# Mutating an antibody Fv against acylphosphatase

Target, acylphosphatase from Phycisphaerae: MSVTRRVVIFAGRVQGVGFRYTACELAKPLRFSGTVRNLADGTVELVAEGYDQDIDQLVRDLRERFAGFILNVVQTTAPPEGLVGPVKVIY

Starting Fv, numbered sequentially along each chain: VH: EVQLVESGGGLVQPGGSLRLSCAASGFTFSDYWMSWVRQAPGKGLEWVANINEAGTIIYYLDSLKGRFTISRDNAKNSLYLQMNSLRAEDTAVYYCARLDESIGGQFDPWGQGTLVTVSS VL: DIQMTQSPSSLSASVGDRVTITCRASQGFSFLGAWYQQKPGKAPKLLLYAASTRHSGVPSRFSGSGSGTDFTLTISSLQPEDFATYYCQQNYFGEITFGQGTKVEIK

The predicted pose of the binder on its target:
């Protein structure tokens, strides 16, 4: 029912490995808007706005594709900010 | 048009040092990981090193750690490779390449390469 | 340590032939595999990424596929300009490895 905003931080060997590309490809069939970017501390940030089950699916798919190389996933919720469009890489 | 231009290659004796440079243009250099890839004469491609946007995350081919140092200067749109304690097996054409996450973390484009010859 | 084995190491074929080059990784993921073409005296050029996606400007006669740790490059109708060496490549969590290359000669 409600659209949520979720900030997901992936830690591990996640930069320079096609992670952001894969996140965008896996997100295409899902119903949410978002961004992925590399953070200076070596993590990848996914910001997603949509239904929780769709966001959960993307996180599960990424953990499966990068199994053994994602060391930690931290998720927080925030009020929606009106993201539109598909998940895209930002810098 | 995206361009990468290497320089600094030449003839050097074993045990010597050499610094390669790569000048980037046509894109926002600070948004991309950058790489060095080398090719010995008549041989295949060998990855040397990657460096992230900020220069804070670096990967090396294990056999080159301690001898080679990749660095970048985003204000000058330039990538560098410092090569120390050079050996004959380091003789190769050294290519600068951009690592592009939008195509799955692959190299595009490549520079034209600069030749390093390590010989007595 | 990741090993990338290309097969064959070299081949000769006629214009119009279908050519297939295979690459086997000792471990890794074919879904992010890439292929490069290199002509003598020139830098490599990206042909395919993500196993099967053609890079911009690559002719449709080049195609790719991947399954497990294996991925292939197919040239459906070999042209005289396809005389080159082809390399597969994988980025396995920051460890980048190339195959040893396949030299394609056209008779």
């Amino acid at each position: 029912m409600s659209v949520t905003r979720r900030v997901v931080i992936f830690a591990g060997r996640v930069q320079g490995v096609g992670f952001r590309y894969t996140a965008c490809e896996l997100a295409k069939p899902l119903r949410f808007s978002g961004t992925v970017r590399n953070l200076a501390d070596g993590t990848v940030e996914l910001v997603a706005e949509g239904y929780d089950q769709d966001i959960d699916q993307l996180v599960r798919d990424l953990r499966e594709r990068f199994a053994g190389f994602i060391l930690n996933v931290v998720q927080t919720t925030a009020p929606p900010e009106g993201l539109v469009g598909p998940v895209k890489v930002i810098y | 048009e995206v361009q990468l231009v290497e320089s600094g290659g030449g003839l050097v004796q074993p045990g010597g040092s050499l610094r390669l440079s790569c000048a980037a243009s046509g894109f926002t250099f600070s948004d991309y990981w950058m790489s060095w890839v080398r090719q010995a004469p008549g041989k295949g491609l060998e990855w040397v090193a990657n460096i992230n946007e900020a220069g804070t995350i670096i990967y090396y081919l294990d056999s080159l750690k301690g001898r080679f140092t990749i660095s970048r200067d985003n204000a000058k749109n330039s990538l560098y490779l410092q090569m120390n304690s050079l050996r004959a097996e380091d003789t190769a054409v050294y290519y600068c390449a951009r690592l592009d996450e939008s195509i799955g973390g692959q190299f595009d484009p490549w520079g034209q390469g600069t030749l390093v010859t390590v010989s007595s | 340590d990741i090993q990338m084995t290309q097969s064959p190491s070299s081949l000769s074929a006629s214009v119009g032939d279908r050519v297939t080059i295979t690459c086997r990784a000792s471990q890794g993921f074919s879904f992010l595999g890439a292929w490069y073409q290199q002509k003598p005296g020139k830098a490599p050029k990206l042909l395919l990424y993500a196993a099967s996606t053609r890079h911009s400007g690559v002719p449709s006669r080049f195609s790719g596929s991947g399954s497990g740790t294996d991925f292939t490059l197919t040239i459906s109708s070999l042209q005289p300009e396809d005389f080159a060496t082809y390399y597969c490549q994988q980025n396995y969590f920051g460890e980048i490895t190339f195959g040893q290359g396949t030299k394609v000669e056209i008779k």

All structures, and all gains or losses in binding, are computed rather than measured.

## Variant 1

Problem: How does VH I103A with VL T53V/N91H compare with the starting design?

Solution: It is less likely to bind, by the model. VL H91 keeps the hydrogen bond to target G16's backbone and adds packing on V17, while the other two positions only ever graze target Y21. Elsewhere, VH E53 loses its bond to target N38 and VH D31 leaves target Y91, which may outweigh the gains.

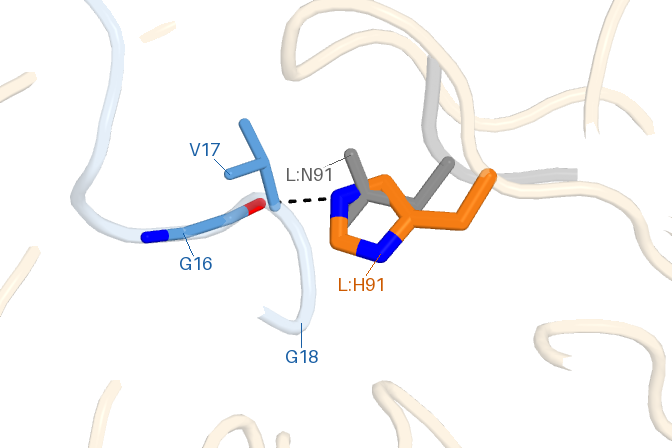
VL N91H near target G16, V17 and G18, with the old side chain gray, the new orange and the target blue. The close-ups each come from a single predicted structure, whose polar contacts are dashed; the text goes by what most predictions agree on, which may be fewer bonds.

## Variant 2

Problem: What does VL N91Y/F93N/G94Y do to the starting design?

Solution: Predicted binding becomes far less likely. VL Y94 now lies against target R13, but VL 91 loses its hydrogen bond to target G16, and VL 93 loses its bond to R13 and its packing on F66. Two added rings may crowd CDR-L3.

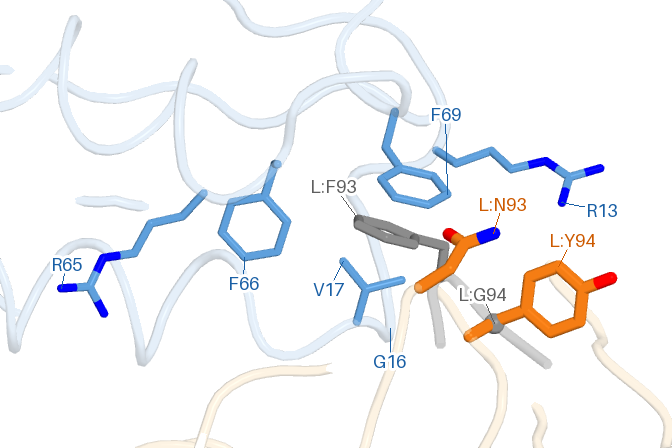
VL F93N/G94Y near target R13, F66 and F69.

## Variant 3

Problem: How does the starting design respond to VH W33H/Y59E/L99P?

Solution: The model finds it less likely to bind. VH E59 forms a salt bridge with target R13 and VH H33 bonds to target N38, yet VH 33 and 99 both stop packing on target G16. Proline might also distort CDR-H3, but the three effects cannot be separated.

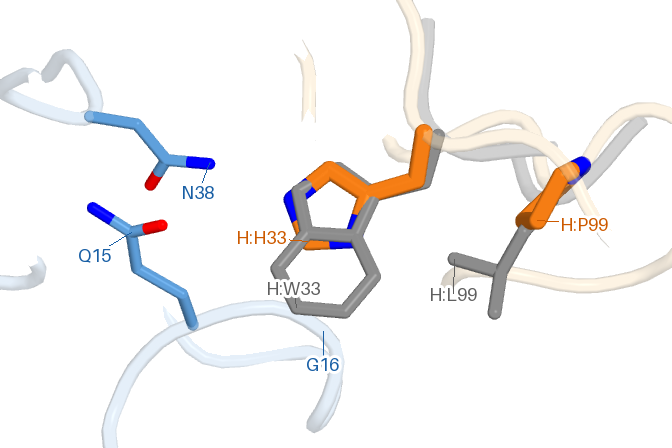
VH W33H/L99P beside target Q15, G16 and N38.

## Variant 4

Problem: What happens with VH S102A alone?

Solution: The modelled chance of binding is about unchanged, so the starting design stays. Serine only grazes target Y21, and alanine grazes Y21 and Y91, suggesting that the hydroxyl contributes little.

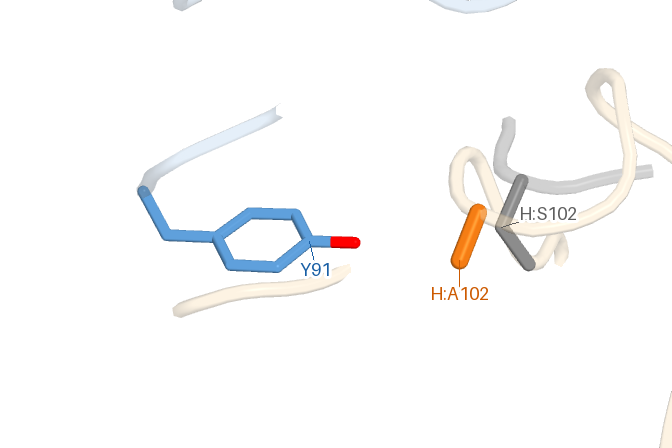
VH S102A near target Y91.

## Variant 5

Problem: What follows from VH Y32F with VL N91D?

Solution: This variant is predicted to be less likely to bind than the start. VH 32 loses a faint contact with target Y91, and VL 91 loses its bond to target G16. Unlike asparagine, charged aspartate has no side-chain hydrogen to donate, which could explain the missing bond.

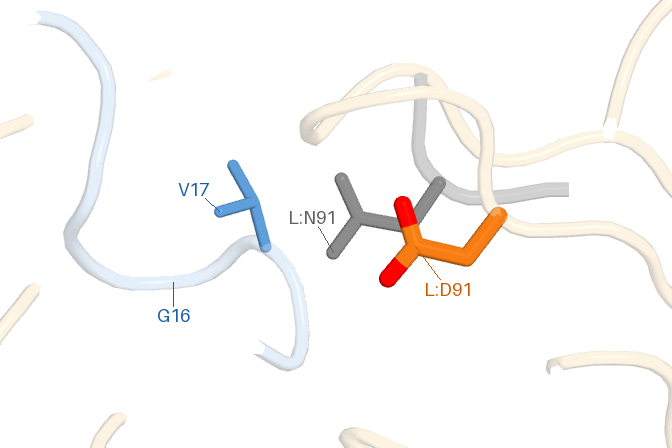
VL N91D beside target G16 and V17.

## Variant 6

Problem: How does VH E101D with VL F93K fare?

Solution: It is more likely to bind, by the model, and becomes the best design so far. The shorter VH D101 keeps the salt bridge to target R20 and the bond to G18's backbone, and adds one to R20's backbone. A carboxylate generally suits such a run of backbone NH groups. VL K93 leaves target F66 but reaches the backbone of G68, while VL F29 and F31 take up F66. Either mutation, or both, may be responsible.

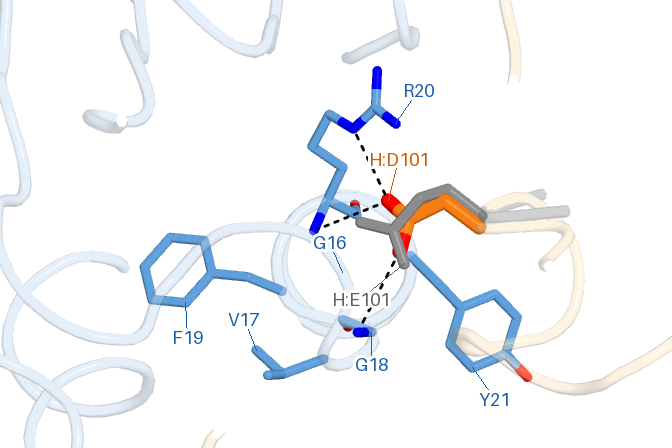
VH E101D against target residues G16 through Y21.

## Variant 7

Problem: With VH E101D and VL F93K carried forward, what does VH S102A/I103G do?

Solution: The model rates binding about as likely as before, and the pair is dropped. VH A102 gains packing on target V89, and VH 103 still just brushes target Y21. Losses elsewhere, including VH D101's packing on target R20, may offset the gain.

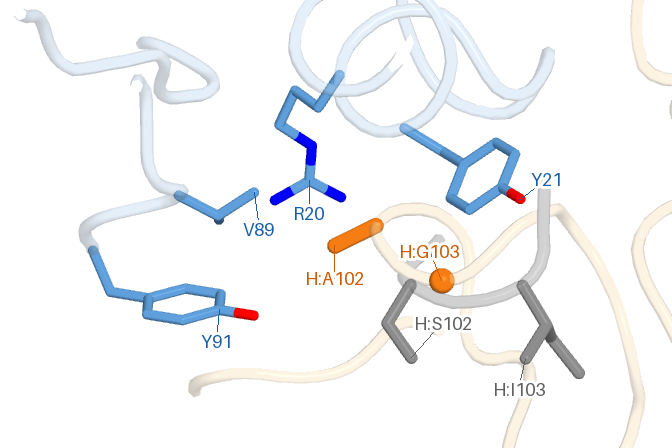
VH S102A/I103G near target R20, Y21, V89 and Y91.

## Variant 8

Problem: How does VL K93L/E95P compare with the best design so far?

Solution: It is far less likely to bind in the prediction. VL L93 retains only target F69, losing the hydrogen bonds to R13 and G68. VL P95 gains a glancing contact with target R13. Leucine lacks lysine's amine, and proline may reshape the loop.

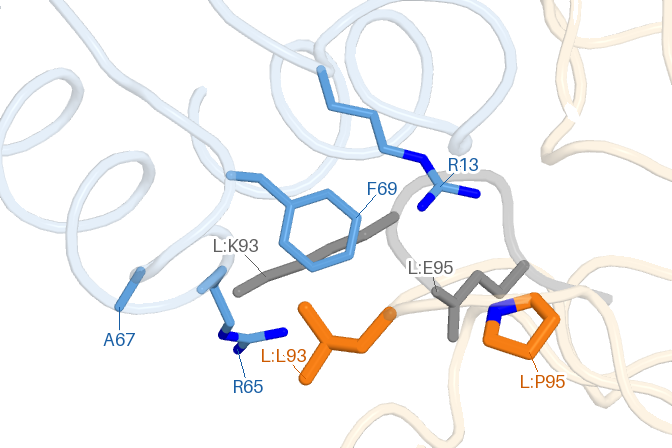
VL K93L/E95P near target R13 and F69, with the old binder overlaid on the new pose.

## Variant 9

Problem: What is the effect of VH G104V with VL F29I?

Solution: The computed likelihood of binding falls sharply. VL I29 holds target F66 but loses F69. VH V104 presses on target Y21, where glycine made only light contact, and VH E53 loses its bond to target N38. The added bulk may shift VH.

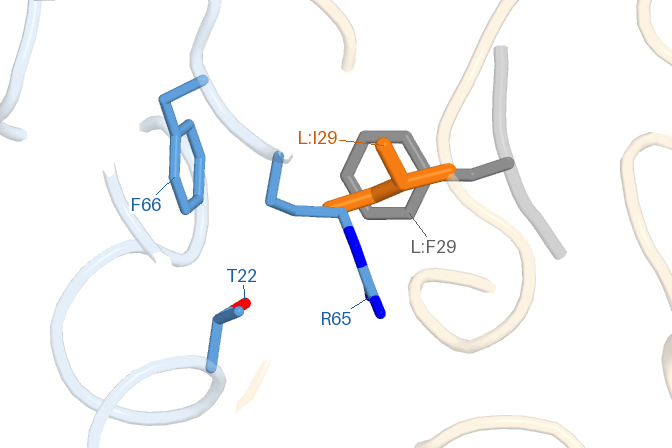
VL F29I near target T22, R65 and F66, with the old binder overlaid on the new pose.

## Variant 10

Problem: What comes of VH I57L with VL N91P/G94T?

Solution: By the model, binding is much less likely. All three new side chains find partners: target Q15, V17 and R13, respectively. However, VL 91 loses its bond to target G16 and VL K93 its bond to target G68. The extra packing apparently cannot replace these backbone contacts.

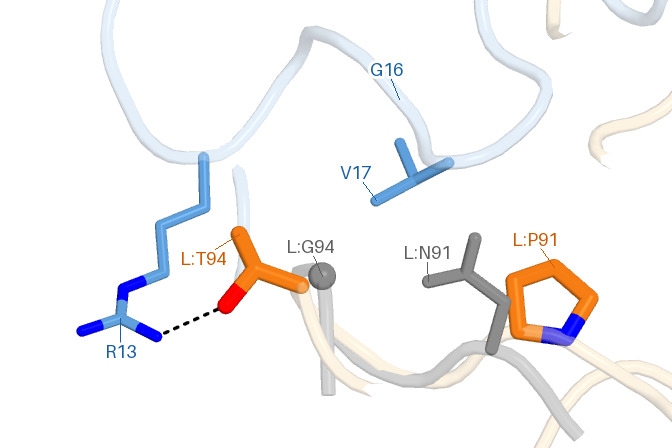
VL N91P/G94T beside target R13, G16 and V17.

## Variant 11

Problem: What does VH W33L do on its own?

Solution: The design becomes more likely to bind, by the model, and the mutation is kept. Leucine still rests on target G16 but leaves Q15, which now hydrogen-bonds to VH N52. VH E53 and A54 gain packing on target N38 and A40. Removing the large ring plausibly lets CDR-H2 settle closer.

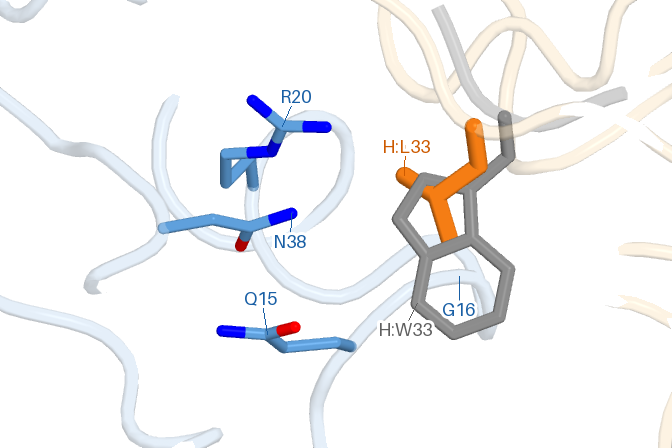
VH W33L among target Q15, G16, R20 and N38.

## Variant 12

Problem: How does VH S102A/I103G behave with VH L33 in place?

Solution: Predicted binding is about as likely as without the pair, which is again set aside. VH A102 now meets target R20 and V89, and VH 103 stays marginal to target Y21. Meanwhile VH L33 and L99 lose target G16, perhaps an even trade.

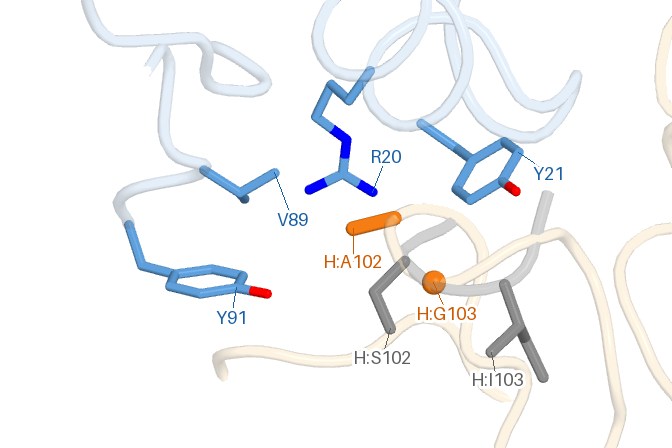
VH S102A/I103G beside target R20, Y21, V89 and Y91.

## Variant 13

Problem: What results from VH N52H/I57N?

Solution: The model makes this variant far less likely to bind. VH H52 keeps the bond to target Q15 and adds packing there, but VH N57 loosens from target G42, and VL K93 stops packing on target R13. These modest changes do not fully explain so large a drop.

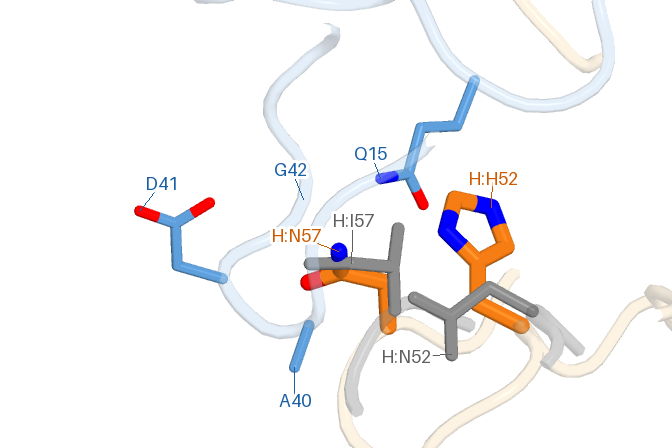
VH N52H/I57N near target Q15, D41 and G42.

## Variant 14

Problem: How does VH S102A/I103G/G105H fare?

Solution: Binding is predicted to be more likely, and all three mutations join the best design so far. Where glycine only brushed target G18, VH H105 bonds to the backbone of target G16 and lies against V17 and G18. VH A102 contacts target V89. Since the other two mutations were neutral in variant 12, VH G105H appears to make the difference, at least alongside them.

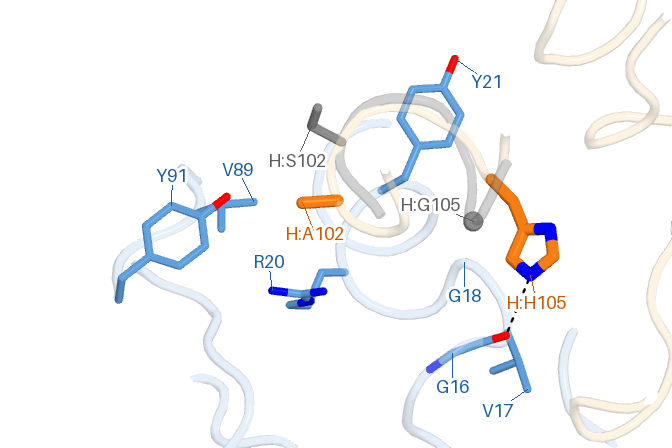
VH S102A/G105H near target G16, V17, G18 and V89.

## Variant 15

Problem: What happens with VH D101G and VL Y92R?

Solution: The result is far less likely to bind, the model says. VH G101 gives up the salt bridge to target R20 and the backbone bonds to G16, V17 and G18. VL R92 largely loses target F69. The missing carboxylate is a probable cause, though it is not tested alone.

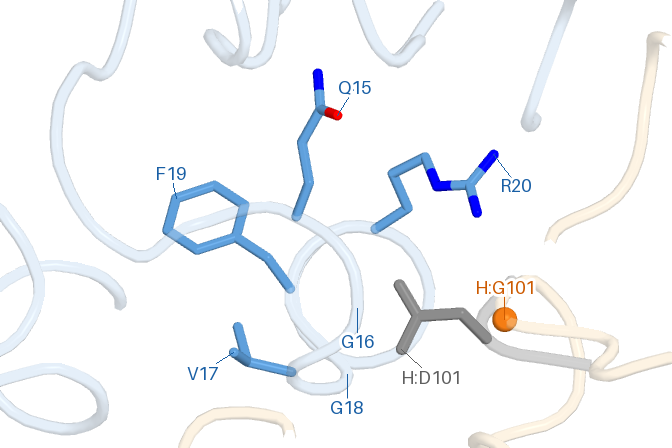
VH D101G beside target residues Q15 through R20.

## Variant 16

Problem: What does VH D31K/G104S with VL K93H do?

Solution: It makes modelled binding much less likely. VH K31 still contacts target Y91, and VH S104 now presses on target Y21. VL H93 gains target F66 but loses G68, and VH H105 loses its bond to target G16. Both CDR3 loops may be disturbed.

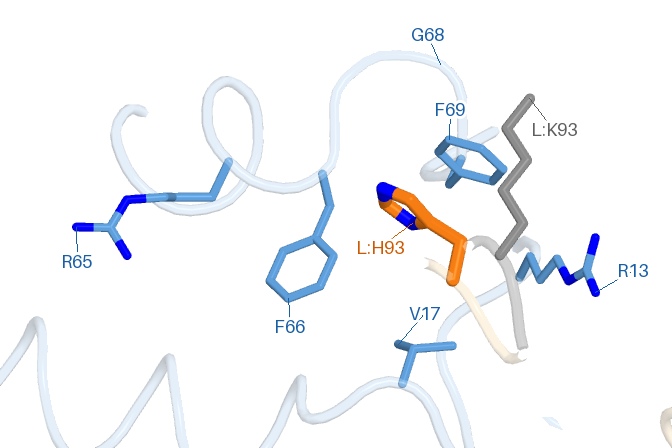
VL K93H among target R13, F66, G68 and F69.

## Variant 17

Problem: How does the best design so far respond to VH Y59K/G104A?

Solution: Its predicted chance of binding drops steeply. VH K59 loses tyrosine's packing on target R13, possibly through charge repulsion. VH A104 leans on target Y21 while VH H105 comes off target G18, hinting that even a methyl group is too much here.

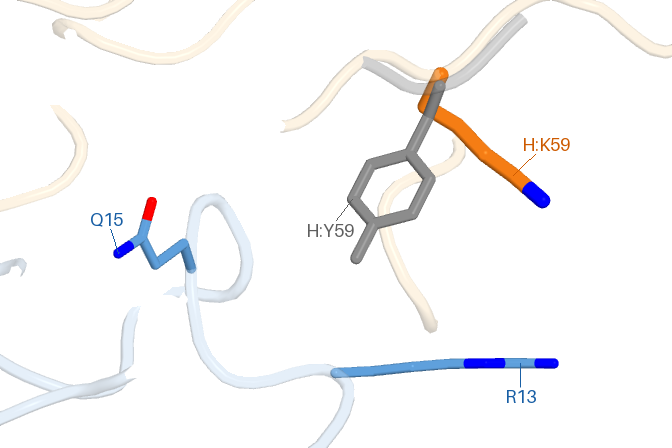
VH Y59K near target R13 and Q15.

## Variant 18

Problem: What is the effect of VH D31E/E53W?

Solution: By the model, the variant is far less likely to bind. VH E31 keeps the contact with target Y91. VH W53 spreads over target N38, L39 and A40 but forfeits the salt bridge to R20 and the hydrogen bond to N38, which probably matter more.

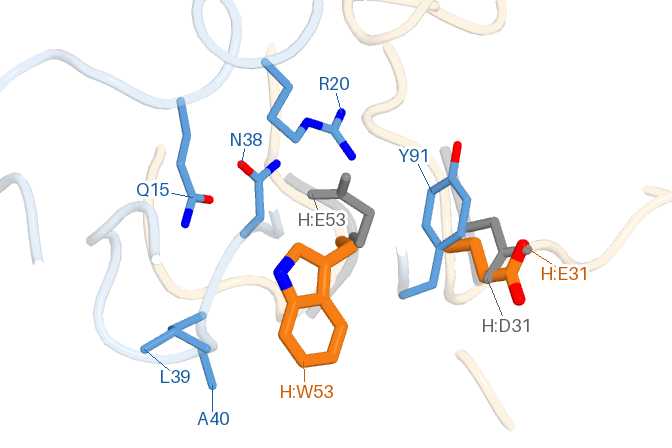
VH D31E/E53W near target R20, N38, A40 and Y91.

## What this target wants

The best design overall is variant 14, carrying VH W33L/E101D/S102A/I103G/G105H and VL F93K. The model finds it far more likely to bind than the start and is confident of its interface.

Final Fv: VH: EVQLVESGGGLVQPGGSLRLSCAASGFTFSDYLMSWVRQAPGKGLEWVANINEAGTIIYYLDSLKGRFTISRDNAKNSLYLQMNSLRAEDTAVYYCARLDDAGGHQFDPWGQGTLVTVSS VL: DIQMTQSPSSLSASVGDRVTITCRASQGFSFLGAWYQQKPGKAPKLLLYAASTRHSGVPSRFSGSGSGTDFTLTISSLQPEDFATYYCQQNYKGEITFGQGTKVEIK

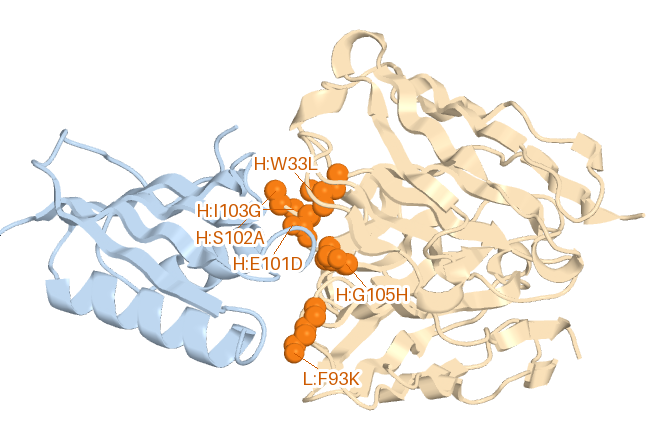
The final complex, with the target pale blue, the binder pale orange and the mutated side chains as orange spheres.

The predictions favor polar side chains that grip the target's G16 to G18 backbone and the nearby R20. Aspartate at VH 101 does both, histidine at VH 105 adds a backbone bond and packing, and glutamate at VH 53 engages target R20 and N38. Leucine is preferred to tryptophan at VH 33, apparently making room for VH N52 to reach target Q15.

Around this core, the favored design has lysine at VL 93, spanning target R13 and G68, and tyrosine at VH 59 against target R13. Aromatic VL F29, F31 and Y92 cover target R65, F66 and F69, while VL L32 and A50 meet target Y21.

The predictions disfavor removing the acids at VH 53 and 101, enlarging VH G104, replacing VL N91 or K93, and putting proline at VH 99 or VL 91 or 95. Each of these warnings rests on combined mutations. VH 102 and 103 tolerate smaller residues, but trading hydrogen bonds or salt bridges for extra packing generally lowers the predicted chance of binding.